Mutating a minibinder against the sulfur carrier protein ThiS

The starting design is a 91-residue helical minibinder that lays its first two helices against bacterial ThiS. Helix 1 covers a mostly hydrophobic patch of the target's strands, while helix 2 runs along a loop and offers acidic side chains to nearby arginines. Every structure and binding outcome here comes from prediction, and none is measured.

Target sequence: MMTANNGETTGHYPTTTVNGEPYDPSGNETILDLVSARIGKTLRADGRTVDGSPLGIAVAINGAVIRRAQWAATPVRGVIDVVTAVQGG

Starting binder: SITNMIDQLLDHLEEEVRKPNPDKEVAKQILEDLQDALITLVMSARGVIEREMDELFEILENNPPSEELVRKARAVAERMIRLKREMEANQ

Computed backbone of the complex, before any changes:
Amino acid sequence: MMTANNGETTGHYPTTTVNGEPYDPSGNETILDLVSARIGKTLRADGRTVDGSPLGIAVAINGAVIRRAQWAATPVRGVIDVVTAVQGG
Amino acid sequence: SITNMIDQLLDHLEEEVRKPNPDKEVAKQILEDLQDALITLVMSARGVIEREMDELFEILENNPPSEELVRKARAVAERMIRLKREMEANQ
């Protein structure tokens, strides 16, 4: 039957969330894409800024940290936490 | 939480240095991620964080990845976590 293995969500498949909110990733969206869109900046494939400055961002999926070098190869799936530097604290 | 992420990055560094053939580039990437996580934790200490992390990058540049690097990285993280807690206590 068509589409069962074609990226279509099955009935009990866990919902992707970002910072606790449901998120519907595009078909090939990676963590690199998610972070780039969230901060409004183009990132290098290794997750570094173009100018080499630190981002102040950390990412975890299902509680496991995803290293910056792995962002481009990591699909947007699971319980995702994107932590940014925030004022106060 | 960000402190959980920092702990995991330190564990990743420890795992790498304990490999039979540790990879300097992988260790460097982990330190870069650690630096970014620490800046996320306490942005106001960015300059201190960058200075302390530069010492670790220099150690790694001049030496194979080692347990000493892990101990020093944990010490930096511990200081920044303590600093964050002190800042929150003074609000």

Each round mutates the template, meaning the best binder so far. Round 1 combines Ile30 to Tyr in helix 2 with Glu50 to Leu in helix 3. Ile30 rests against target Arg67, and Glu50 grazes target Pro54. The predicted outcome is a large loss of affinity, with no reliable pose to show which mutation is responsible.

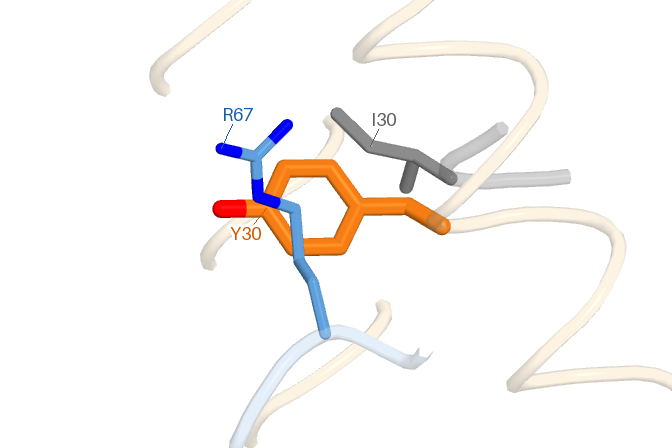
Ile30 to Tyr beside target Arg67, with the old side chain gray, the new one orange and target residues blue. These views use one predicted model apiece and draw its polar contacts as dashes; the text counts only contacts that most of the models share.

Round 2 pairs Glu32 to Gln with Glu50 to Trp. Glu32, in helix 2, forms a salt bridge with target Arg48. The pair is predicted to be very unfavorable for binding. No convincing complex forms, perhaps because two negative charges disappear opposite an arginine-rich surface.

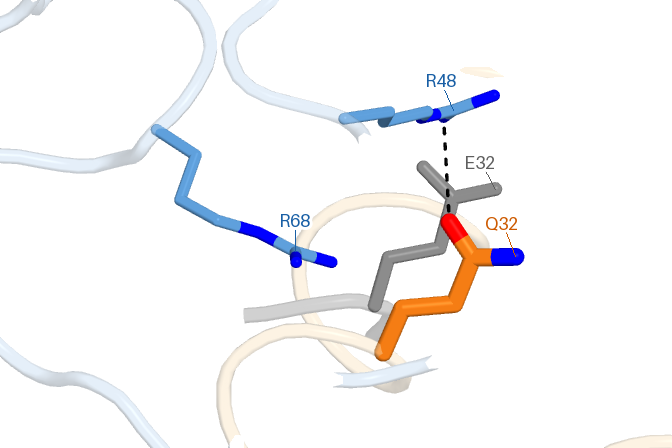
Glu32 to Gln with target Arg48 and Arg68.

Round 3 examines Lys28 to Leu, at a helix 2 position without a lasting target contact. Predicted binding is diminished. The leucine only brushes target Arg48, and the contacts do not explain the drop.

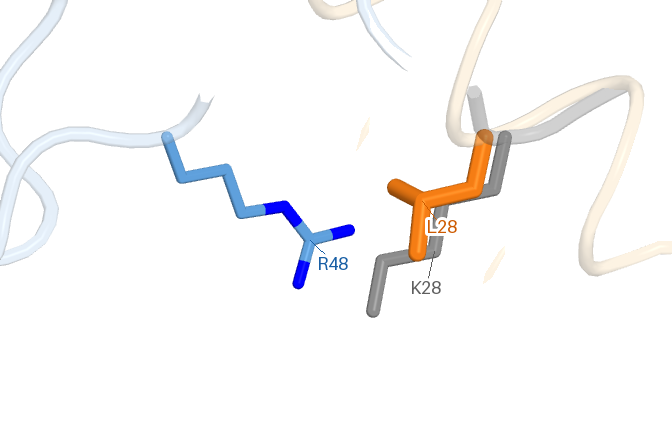
Lys28 to Leu with target Arg48.

Round 4 changes Met5 to Val and Gln8 to Trp in helix 1. Met5 lies across target Ala58, Val59, Ala60, Val65 and Val83, while Gln8 hydrogen bonds to the backbone of target Gly63 and Val65. Computed affinity falls sharply, and the binder's placement becomes uncertain. Valine probably lacks methionine's reach, and tryptophan cannot both donate and accept hydrogen bonds as the amide does.

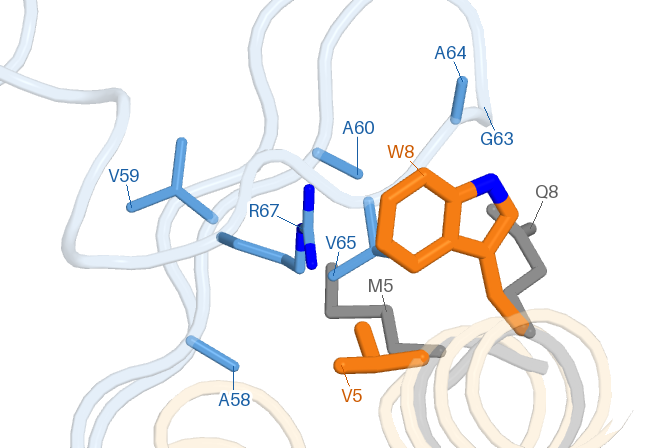
Met5 to Val and Gln8 to Trp, overlaid on the template pose near target Ala58, Gly63 and Val65.

Round 5 takes Arg46 to Leu in helix 3, where the arginine lightly touches target Pro54. This is modelled as strongly unfavorable for binding, leaving no dependable pose. So faint a contact does not account for so large an effect.

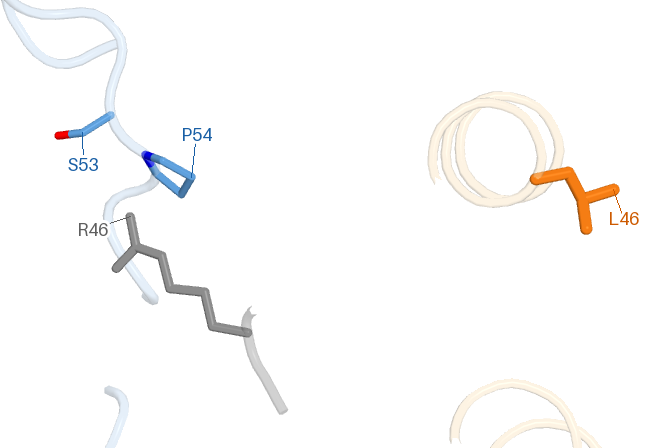
Arg46 to Leu, overlaid near target Ser53 and Pro54.

Round 6 examines Gln29 to Pro with Thr40 to Val, both in helix 2. Gln29 skims target Ala69, while Thr40 hydrogen bonds to the backbone of target Gly56 and sits against target Val83 and Thr84. Predicted binding is greatly diminished, with no clear pose. Proline may distort the helix, and valine lacks threonine's hydroxyl, so either could be responsible.

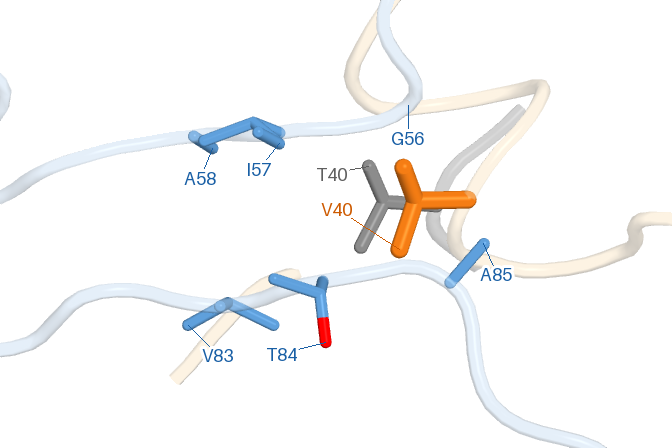
Thr40 to Val, overlaid near target Gly56, Val83 and Thr84.

Round 7 tries Thr40 to Ile at that same site, with Gln91 to Asn at the binder's tail, which has no regular target contact. The prediction is a large loss of affinity. The complex is poorly defined, and the missing hydrogen bond is a plausible cause in this template.

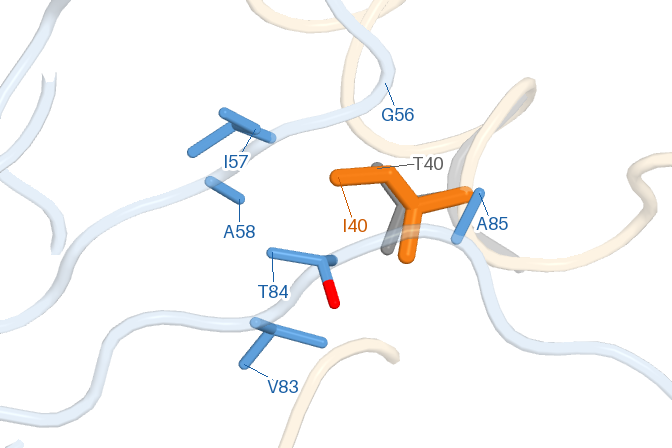
Thr40 to Ile, overlaid near target Gly56 and Val83.

Round 8 joins His12 to Tyr with Thr40 to Gln. His12, in helix 1, just reaches target Val65 and Arg67. The combination is expected to be very unfavorable for binding and gives no trustworthy pose. Glutamine is polar but may be too long to replace threonine here, though the tyrosine could also contribute.

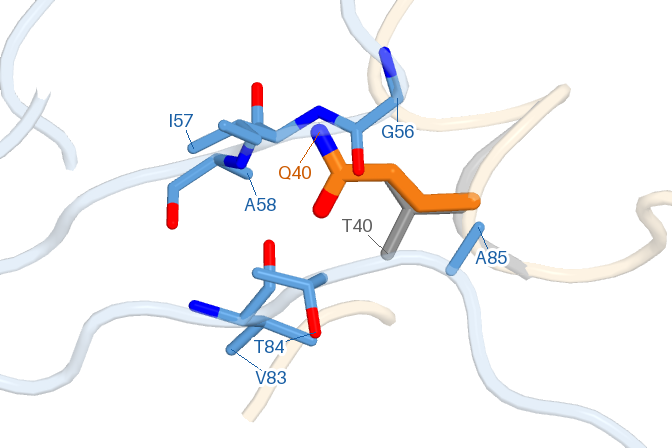
Thr40 to Gln, overlaid near target Gly56 and Thr84.

Round 9 revisits Thr40 to Val, now with Lys84 to Arg, outside the interface in helix 4. Modelled binding is greatly diminished, and the binder finds no settled position. Valine is nearly the same shape as threonine, which suggests that this template relies on the hydroxyl.

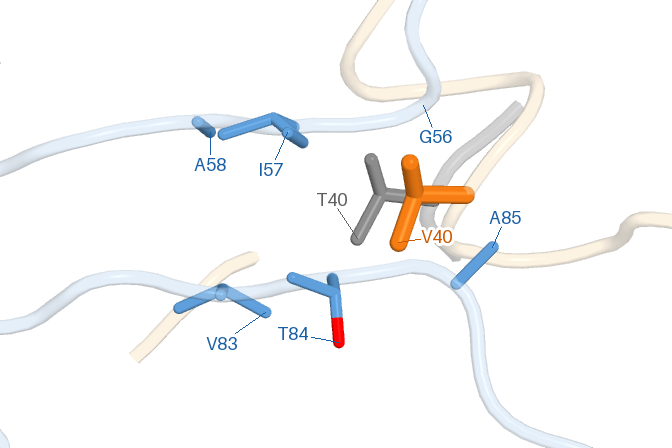
Thr40 to Val, overlaid near target Gly56, Ile57 and Val83.

Round 10 changes Glu88 to Asn, another helix 4 position without a stable target contact. The predicted outcome is essentially no change in affinity. The asparagine does not engage the target either, and the starting design remains the template.

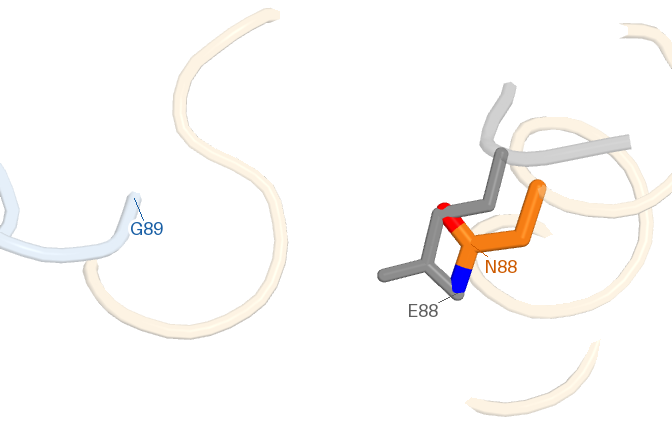
Glu88 to Asn with target Gly89.

Round 11 combines Ile30 to Tyr with Asp33 to Trp in helix 2. Both original residues touch target Arg67, and Asp33 also holds target Arg68 through a salt bridge and a backbone hydrogen bond. The pair is predicted to be unfavorable for binding. The binder adopts a different pose in which neither new ring keeps a target contact, probably because the aspartate helped fix the original one.

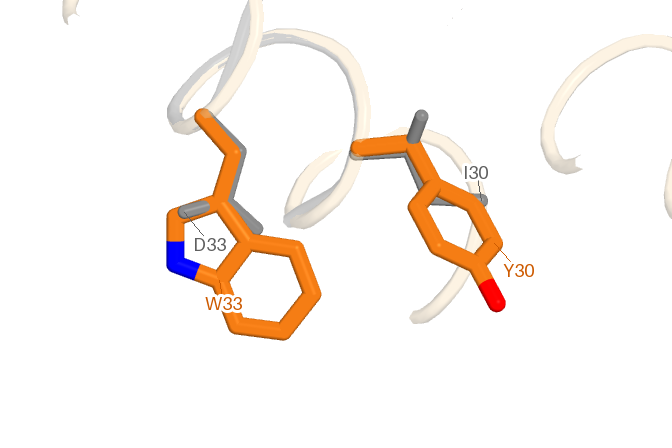
Asp33 to Trp and Ile30 to Tyr, with the old binder laid onto the new pose.

Round 12 examines Thr40 to Tyr with Arg46 to Leu, replacing the residues beside target Gly56 and Pro54 respectively. Computed binding is severely diminished, with no credible pose. Tyrosine may crowd the site, but Arg46 to Leu is already very costly alone.

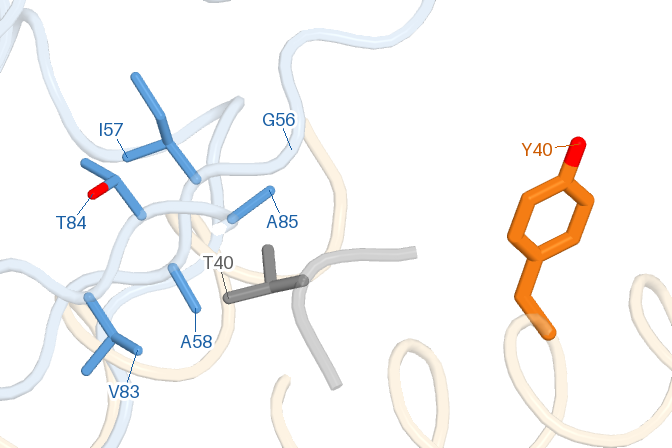
Thr40 to Tyr, overlaid near target Gly56, Val83 and Ala85.

Round 13 makes His12 to Leu and Met87 to Glu. His12 has only glancing contact with target Val65 and Arg67, and Met87 in helix 4 has none that persists. The predicted outcome is a large gain of affinity, and both mutations enter the template. Leu12 now lies against target Arg67, while binder Ile30 loses that contact and Glu87 stays off the interface. Leucine may suit the nonpolar stem of the arginine, although neither mutation is tested alone.

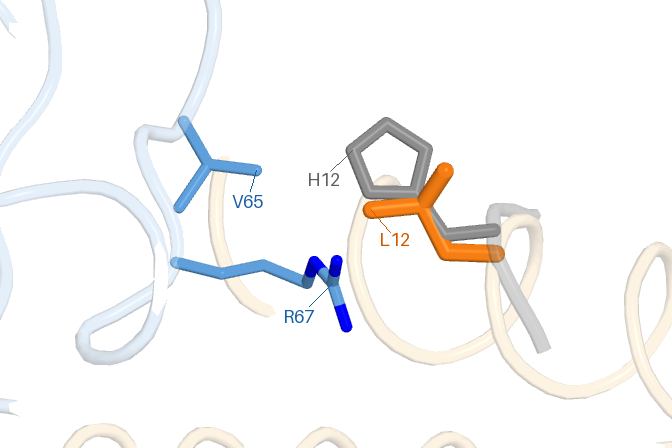
His12 to Leu with target Val65 and Arg67.

Round 14 pairs Thr40 to Ile with Val48 to Ile. In this template Thr40 hydrogen bonds to the backbone of target Gly56 and Ile57, while Val48 in helix 3 makes no sustained target contact. The pair is predicted to be favorable for binding, and both are carried forward. Ile40 touches target Gly56 through Ala58 and Val83 through Ala85, Ile48 remains outside the interface, and binder Ile2 lets go of target Val83. The contrast with round 7 suggests that packing can replace hydrogen bonds once the binder is better anchored, though the partner mutation also differs.

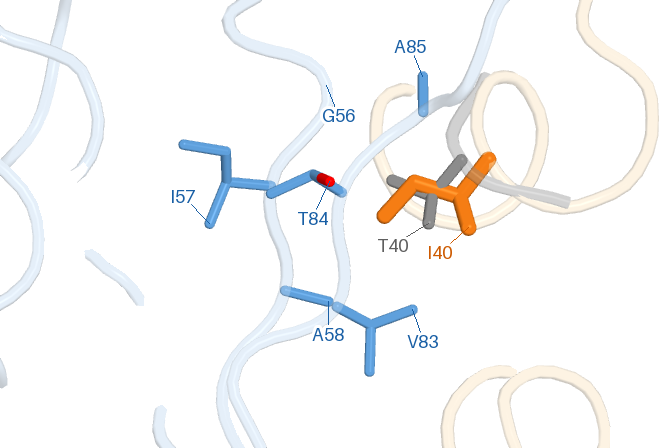
Thr40 to Ile with target Gly56 through Ala58 and Val83 through Ala85.

Round 15 examines Gln29 to Trp and Gln35 to Lys in helix 2. Gln29 brushes target Arg48, Arg67 and Ala69, and Gln35 grazes target Pro54. Predicted binding is greatly diminished. Trp29 presses against target Asp46, Arg48 and Ala69, while Lys35 holds no contact. Either the ring fits poorly despite its added contacts, or perhaps extra positive charge is unwelcome near the target's arginines.

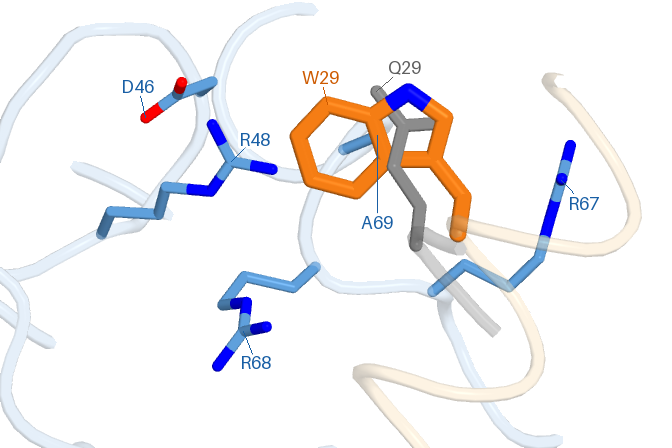
Gln29 to Trp with target Asp46, Arg48 and Ala69.

Round 16 changes Met5 to Tyr and Asp36 to Tyr. Met5 covers the strand patch, while Asp36 in helix 2 hydrogen bonds to the backbone of target Leu55 and Gly56 and forms a salt bridge with target Arg68. A large loss of affinity is predicted, without a reliable pose. The rings likely disturb two anchors at once.

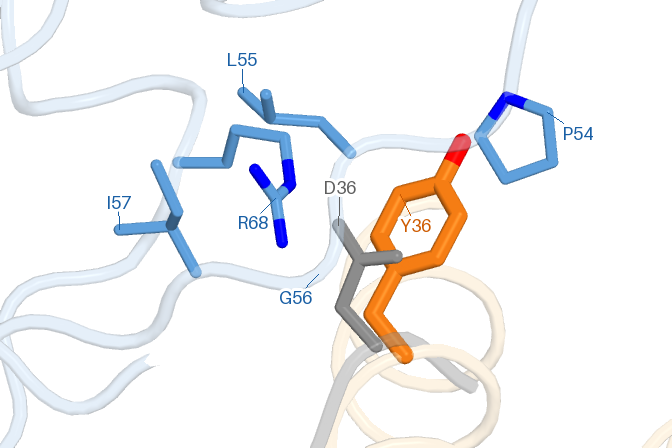
Asp36 to Tyr with target Leu55, Gly56 and Arg68.

Round 17 replaces the same two residues, with Met5 to Tyr and Asp36 to Met. This is modelled as very unfavorable for binding, and the placement is again unresolved. Methionine cannot reproduce the carboxylate's polar contacts, but both rounds contain Tyr5, so the cost at position 36 is not isolated.

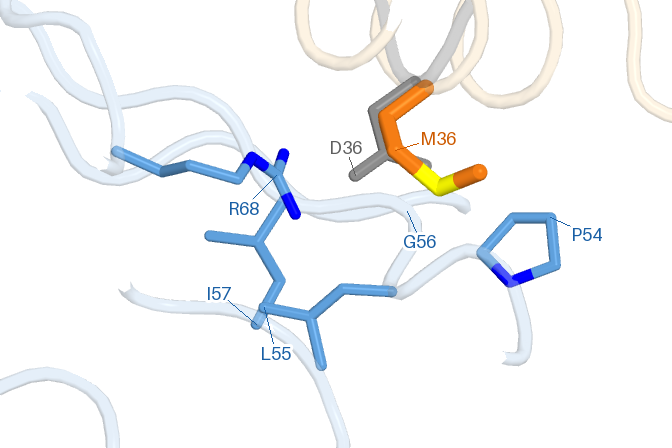
Asp36 to Met, overlaid near target Leu55, Gly56 and Arg68.

Round 18 examines Ile40 to Ala, where isoleucine spans the target segments around Ile57 and Thr84. Predicted binding is enhanced, and the alanine is kept. It touches only target Val83 and Thr84, but binder Ile2 regains target Val83, Glu32 adds a salt bridge to target Arg68, and Gln35 settles against target Pro54. The smaller side chain probably lets both helices seat more closely.

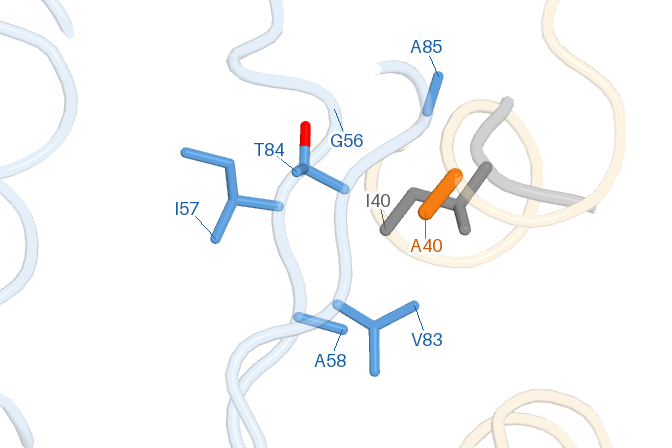
Ile40 to Ala with target Gly56, Val83 and Thr84.

The best design comes from round 18 and carries His12 to Leu, Thr40 to Ala, Val48 to Ile and Met87 to Glu. Its interface is confidently modelled, and it is predicted to bind far better than the start.

Final binder: SITNMIDQLLDLLEEEVRKPNPDKEVAKQILEDLQDALIALVMSARGIIEREMDELFEILENNPPSEELVRKARAVAERMIRLKREEEANQ

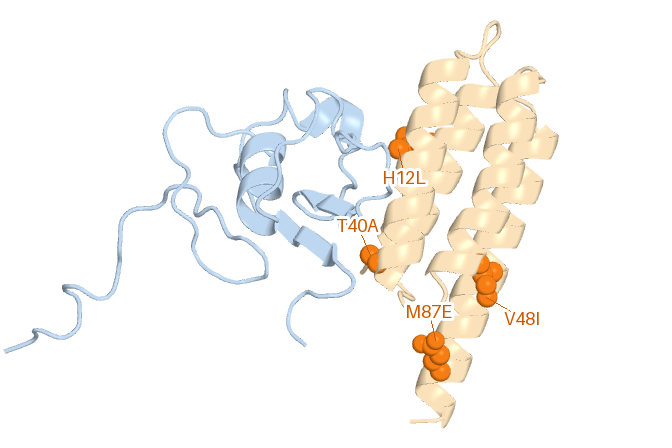
The final complex, with the target pale blue, the binder pale orange and side chains that differ from the start as orange spheres.

Against ThiS, the predictions favor aliphatic side chains on helix 1: Ile2, Met5 and Leu9 over the target strands, and Leu12 against target Arg67, with the Gln8 amide bonding to backbone. On helix 2 they favor acids, with Glu25, Glu32, Asp33 and Asp36 meeting target Arg48 and Arg68, and both aspartates also bonding to backbone. Position 40 does best as alanine in the improved template, although every variant that replaces its threonine in the starting design fares badly. Arg46, which ends up hydrogen bonded to the backbone of target Pro54, is worth keeping. The predictions argue against removing interface acids or adding aromatic bulk to this face, with the caution that those changes are only tried in pairs.